User: The target is an NPCBM/NEW2 domain-containing protein from an unclassified Paenibacillus.

Target sequence: MENGIKVVLPLFNTEQRTAIKSGSIEYNLEGKYTKLTGSVGIDDKTKNSNALGTLKIIGDGKELTVLGNLKGGDLPKNIDIDITNISKLQISFTRDDNGELIIDLVDAKLY

Starting minibinder: QPVPLSKLEPNPYAAEFGKPLKRVAPNIWEVEVRLTSGEKAIARVTREDDGGVAEFVFLLTLI

Structure prediction before any mutation:
């Protein structure tokens, strides 16, 4: 995988019942870009996980795209999102309780 | 020319707590949080770069 991000949401041990099942990464775009492209999928390292994931792209507090029911072994899903005038971009990711997930955003580029 | 997202400065959040993490080392962000049980924990994100890929590991550790 070239040029991308991976988000690791590990299975917690028994003492961390609030282990990280969701998180986000925010980027300051300053309104400089018009488009975000890339491909979203579950990393092969967790392809056999029973967990389902969700990835959201949020611009200035508004959901621009929601990719739900991300499952290991599925084909990647392409994104091509209008981000014109967006100042803050947030990538939000969650998994359910059924296992560890690694969620990939492959070849993520801003235009 | 397009800009790879991985080259931008990331600002990770502990979403369950609505808190930004604070950078404590070049590749590590942390914030102390309080669980609903009353217990204290550290939310931590580590970043590892490998071949142009930024990998972020999100952990919650009781203290």

Expert: Every structure and binding outcome discussed here is a computational prediction, not a measurement.

User: What does V53→T/L59→A do to the binder?

Expert: Predicted affinity is about the same, so the starting design remains the current lead. In the binder strand that pairs with the target, T53 trades contact with target M1 for G4 and I5, keeping K6. A59 gives up leucine's contact with target P10, which appears dispensable.

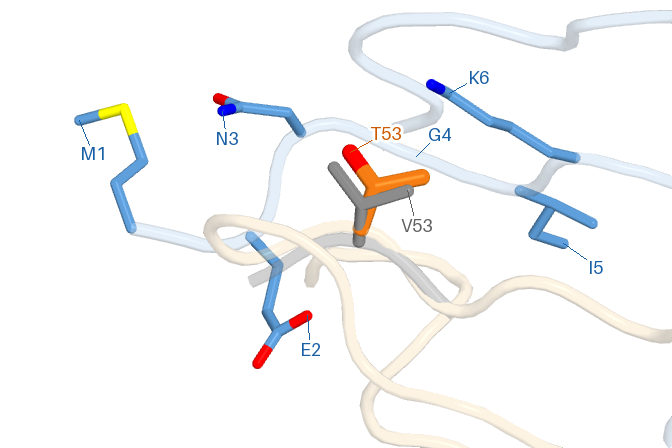
V53→T beside target M1 through K6, with the old side chain gray, the new one orange and the target blue. Dashes in these pictures mark polar contacts in a single prediction; some don't hold up in repeat predictions, and the text doesn't count them.

User: And A54→V/F58→I, in the same strand?

Expert: Predicted affinity decreases. Both positions keep their backbone hydrogen bonds, but F58 rests against target V7, L9, I20, G23 and F93, and of these isoleucine reaches only I20. Poorer filling of this hydrophobic patch is the likely cause.

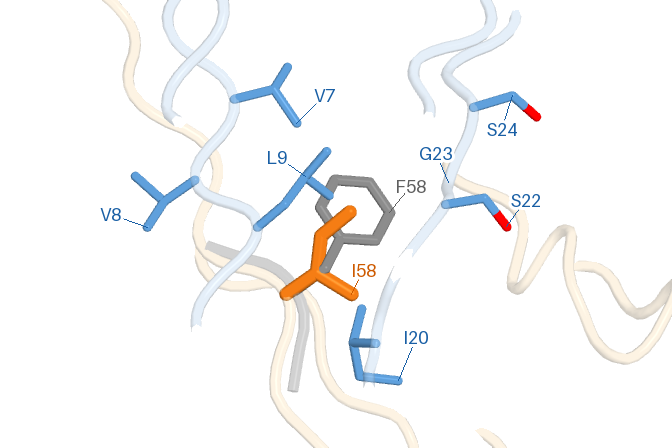
F58→I near target V7, L9, I20 and G23.

User: How does V3→I/L60→M fare?

Expert: Predicted affinity is far lower, with no reliable pose. In the current lead, V3 sits against target Y33 and L60 against target T18, A19 and I20. These contacts don't explain why such mild replacements cost so much.

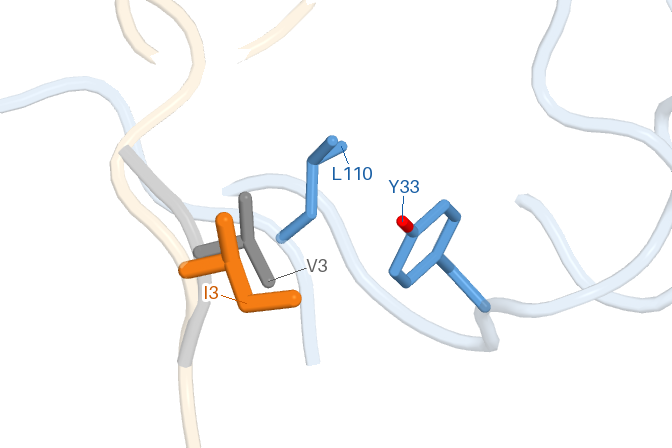
V3→I beside target Y33 and L110.

User: What about V3→D/E55→K?

Expert: Predicted affinity decreases sharply, and the binder's placement becomes uncertain. Aspartate puts a charge where valine meets target Y33, while lysine puts a positive charge near target K6. Either could be unfavorable.

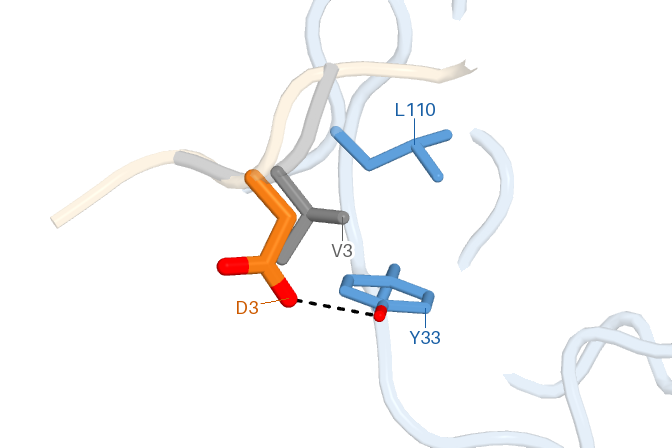
V3→D beside target Y33 and L110.

User: What happens with L5→G/F58→L?

Expert: Predicted affinity is much lower, and no dependable pose emerges. Glycine removes the loop side chain that touches target Y27, A108 and L110, and leucine replaces the broad ring at 58. Two hydrophobic anchors probably weaken together.

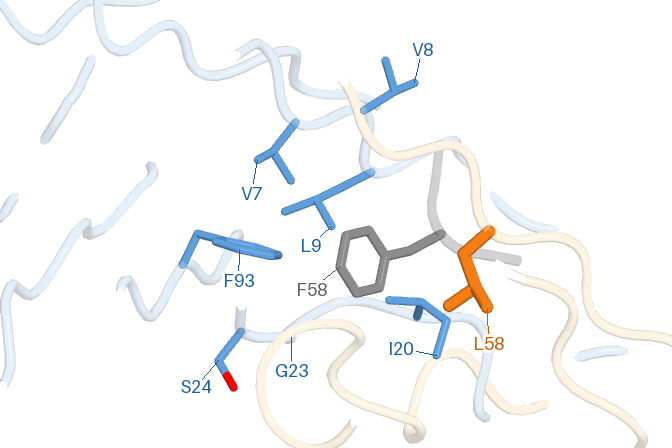
F58→L, overlaid on the earlier pose, near target V7, L9, I20 and F93.

User: And N11→G/F56→W?

Expert: There is a large decrease in predicted affinity. G11 keeps its backbone bond to target E26 but loses the side-chain contact, and glycine may loosen this short strand. W56 still touches target I25 but exchanges I5 for V7, suggesting the larger ring sits differently.

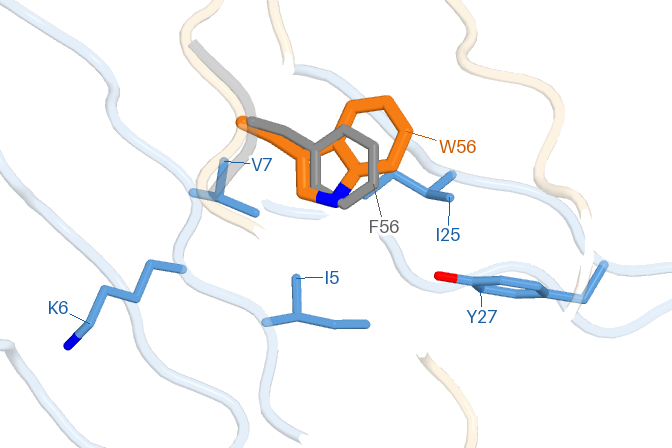
F56→W among target I5, V7 and I25.

User: What if the pair is S6→W/F56→W?

Expert: Predicted affinity is lower. W6 gains packing and a hydrogen bond with target N3, which serine only grazes, but W56 again leaves target I5 for V7. The shared replacement casts suspicion on W56, though it never appears alone.

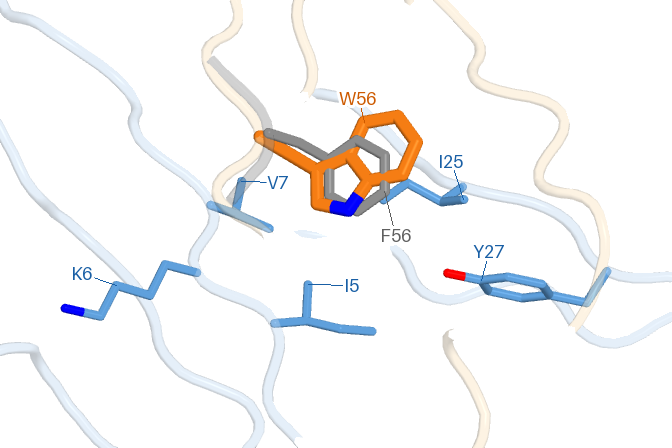
F56→W near target I5, V7, I25 and Y27.

User: How about A54→E/E55→Q?

Expert: Predicted affinity is essentially unchanged. E54 retains the backbone bonds to target G4 and K6, and Q55 still lies against target K6 and V8, so the charge at 55 seems unnecessary here. Binder D50 gains salt bridges to target K6 and K45 but also approaches the like-charged D43.

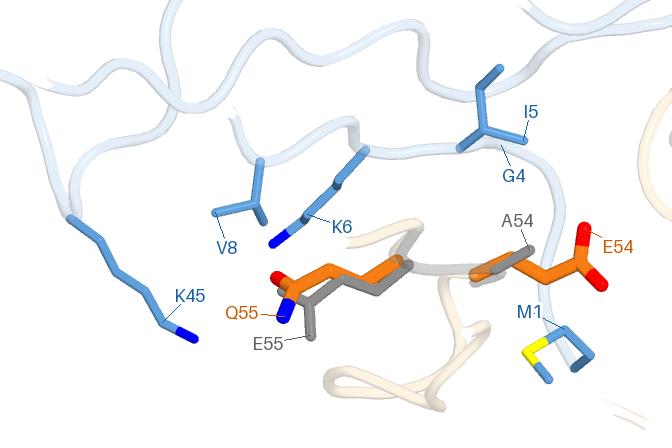
A54→E/E55→Q near target G4, K6, V8 and K45.

User: What comes of F56→L/L59→A?

Expert: Predicted affinity decreases. L56 keeps the backbone bonds and target I25 but no longer reaches target I5. Since A59 is tolerated in the first round, losing the aromatic ring is the likelier cause.

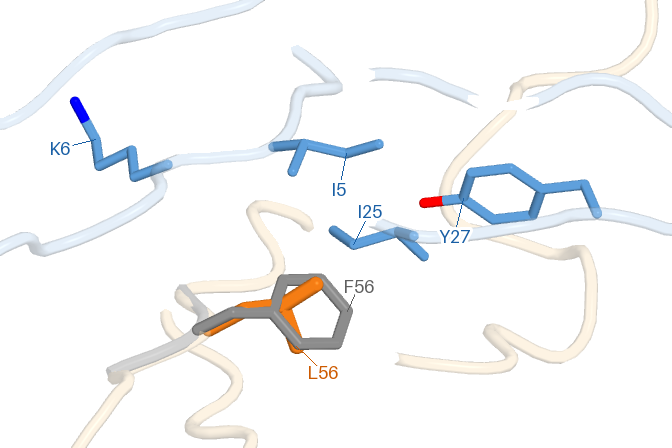
F56→L near target I5 and I25.

User: And P20→R/F56→Y?

Expert: Predicted affinity increases, and this becomes the current lead. Y56 preserves phenylalanine's contacts with target I5 and I25, while position 20 has no steady target contact before or after. Binder N11 adds a hydrogen bond to the backbone of target E26, and binder V53 picks up target I5. The contacts don't reveal which replacement is responsible.

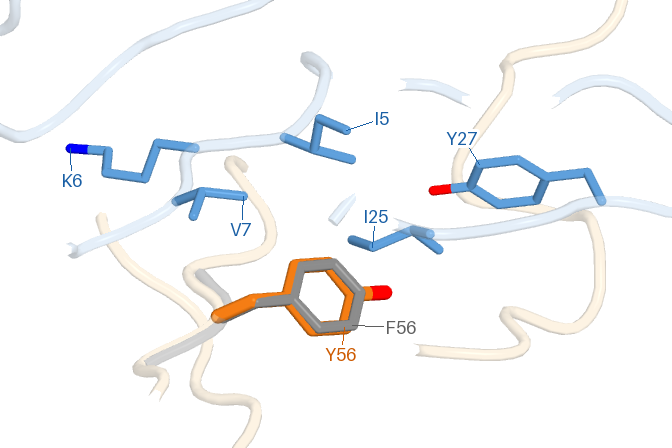
F56→Y near target I5, I25 and Y27.

User: From there, what does E16→Q/L59→Y do?

Expert: Predicted affinity is lower. E16, in a binder loop, touches target K21 and hydrogen-bonds to its backbone, whereas Q16 only skims that region. Y59 adds bulk without firm contact. Glutamate may be the better acceptor here, though either replacement could contribute.

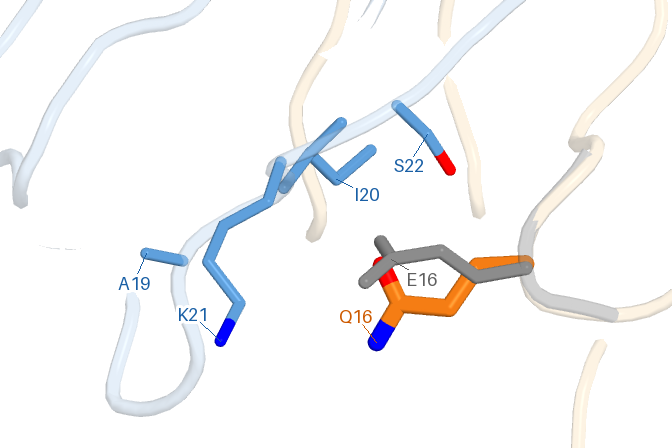
E16→Q beside target A19, I20, K21 and S22.

User: What about P4→L/Y13→I?

Expert: Predicted affinity is higher, making this the current lead, with R20 and Y56 carried along. L4 settles against target N3 and K109, where proline makes only glancing contact in the previous lead. I13, a residue well suited to strands, keeps the backbone bond to target S24 and contact with E26. Binder R20 now forms a salt bridge with target E26, and binder L5 reaches target I5, so the benefit may be partly indirect.

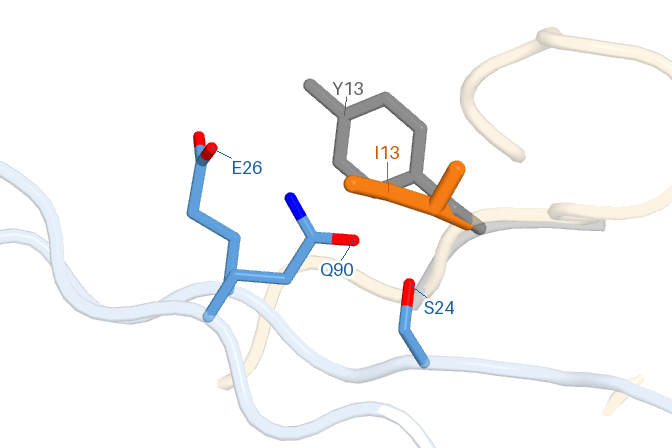
Y13→I near target S24, E26 and Q90.

User: What happens with L4→P/R20→P?

Expert: Predicted affinity decreases greatly. P4 keeps target N3 but loses K109, and P20 cannot form the salt bridge with target E26. Binder L5 also loses target I5. This supports keeping L4 and R20 together, without separating their contributions.

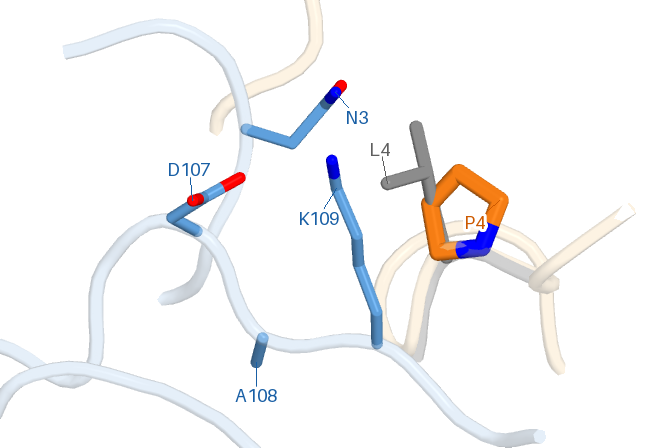
L4→P near target N3, A108 and K109.

User: And A54→G/Y56→R?

Expert: Predicted affinity is far lower. R56 loses tyrosine's packing on target I5 and I25 and takes over the backbone bonds to target G4 and K6 from position 54. The strand appears to slip out of register, plausibly because glycine is flexible and arginine suits the hydrophobic site poorly.

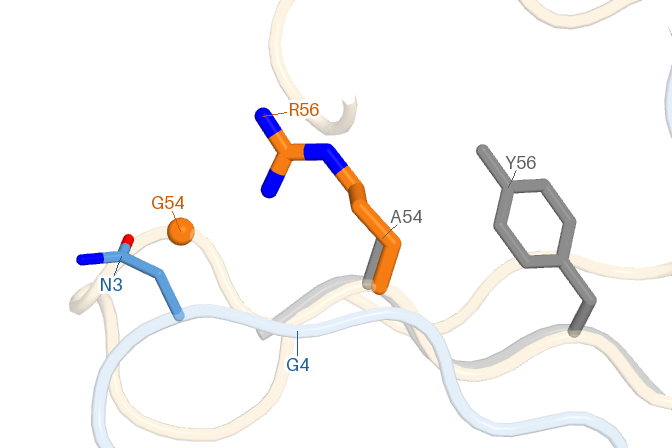
A54→G/Y56→R, with the old binder overlaid on the new pose, near target N3 and G4.

User: How does E9→Y/G52→T fare?

Expert: Predicted affinity decreases steeply, which the contacts don't explain. Position 9 still only brushes target E26 and Y27, and T52 keeps the backbone bond to target G4. The loop at 52 may need a shape that glycine adopts more easily.

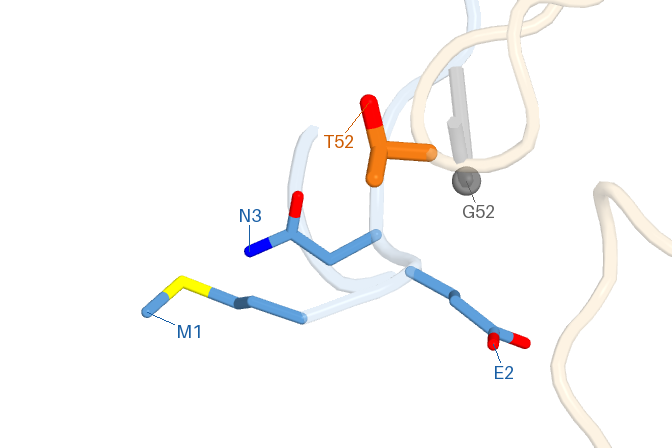
G52→T beside target M1, E2 and N3.

User: What about V3→L/T61→S?

Expert: Predicted affinity holds about level, so the current lead stays. L3 keeps target Y33 and adds packing on L110, while S61 loses threonine's hydrogen bond to target N13 and most contact with Q16. The effects may cancel, or both may be small.

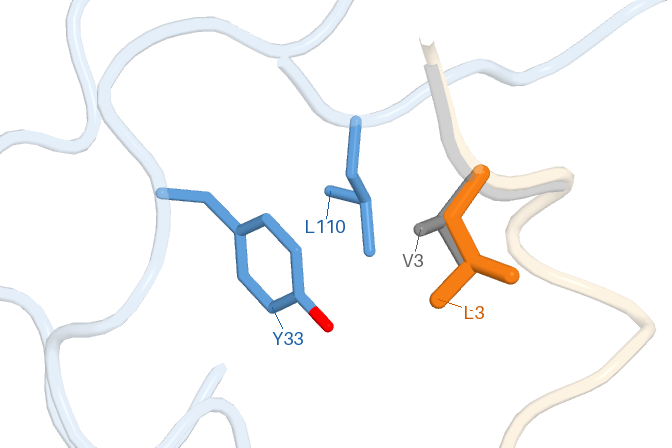
V3→L beside target Y33 and L110.

User: And L5→S/L8→Q?

Expert: Predicted affinity is much lower, with no trustworthy pose. Both leucines cover target Y27 and L110, and L5 also touches target I5 and A108. Polar side chains probably cannot replace that hydrophobic cover.

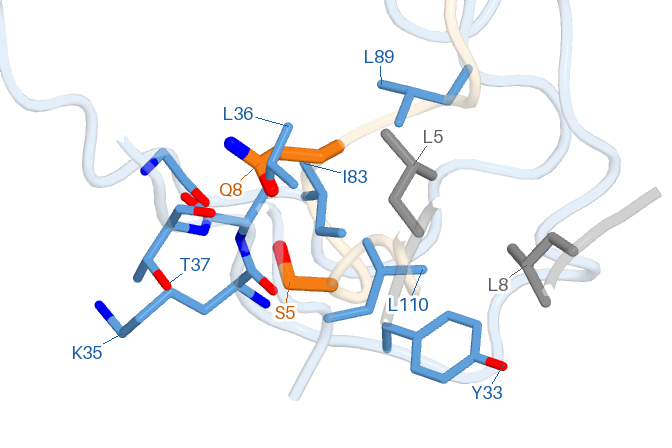
L5→S/L8→Q, overlaid on the earlier pose, with target residues including Y33, L89 and L110.

User: Which design is best overall?

Expert: It carries P4→L/Y13→I/P20→R/F56→Y, with a confidently modelled interface and far higher predicted affinity than the start: QPVLLSKLEPNPIAAEFGKRLKRVAPNIWEVEVRLTSGEKAIARVTREDDGGVAEYVFLLTLI

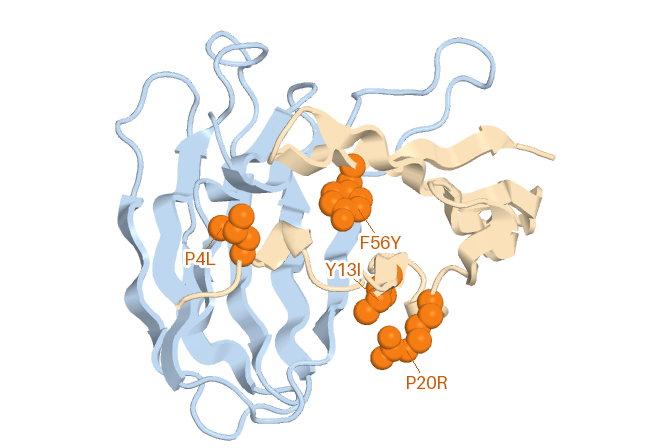
The final complex, with the target pale blue, the binder pale orange and side chains that differ from the start as orange spheres.

User: What does this target want from a binder?

Expert: The predictions favor backbone pairing along two target edges: binder 52 to 58 with target G4, K6 and V8, and binder 11 and 13 with target E26 and S24. Hydrophobic side chains fill in around them: tyrosine or phenylalanine at 56 against target I5 and I25, phenylalanine at 58 against target V7, L9 and I20, and leucines at 5 and 8 over target Y27 and L110.

They also favor keeping binder L4 with R20, which pairs with target E26, along with E16 beside target K21, G52, and valine or leucine at 3. Binder positions 53, 55, 59 and 61 tolerate some change.

Because replacements come in pairs, individual blame is tentative, but the predictions argue against polar residues at binder 5 and 8, smaller side chains at 58, tryptophan, leucine or arginine at 56, glycine in the pairing strands, and restoring the prolines at 4 and 20.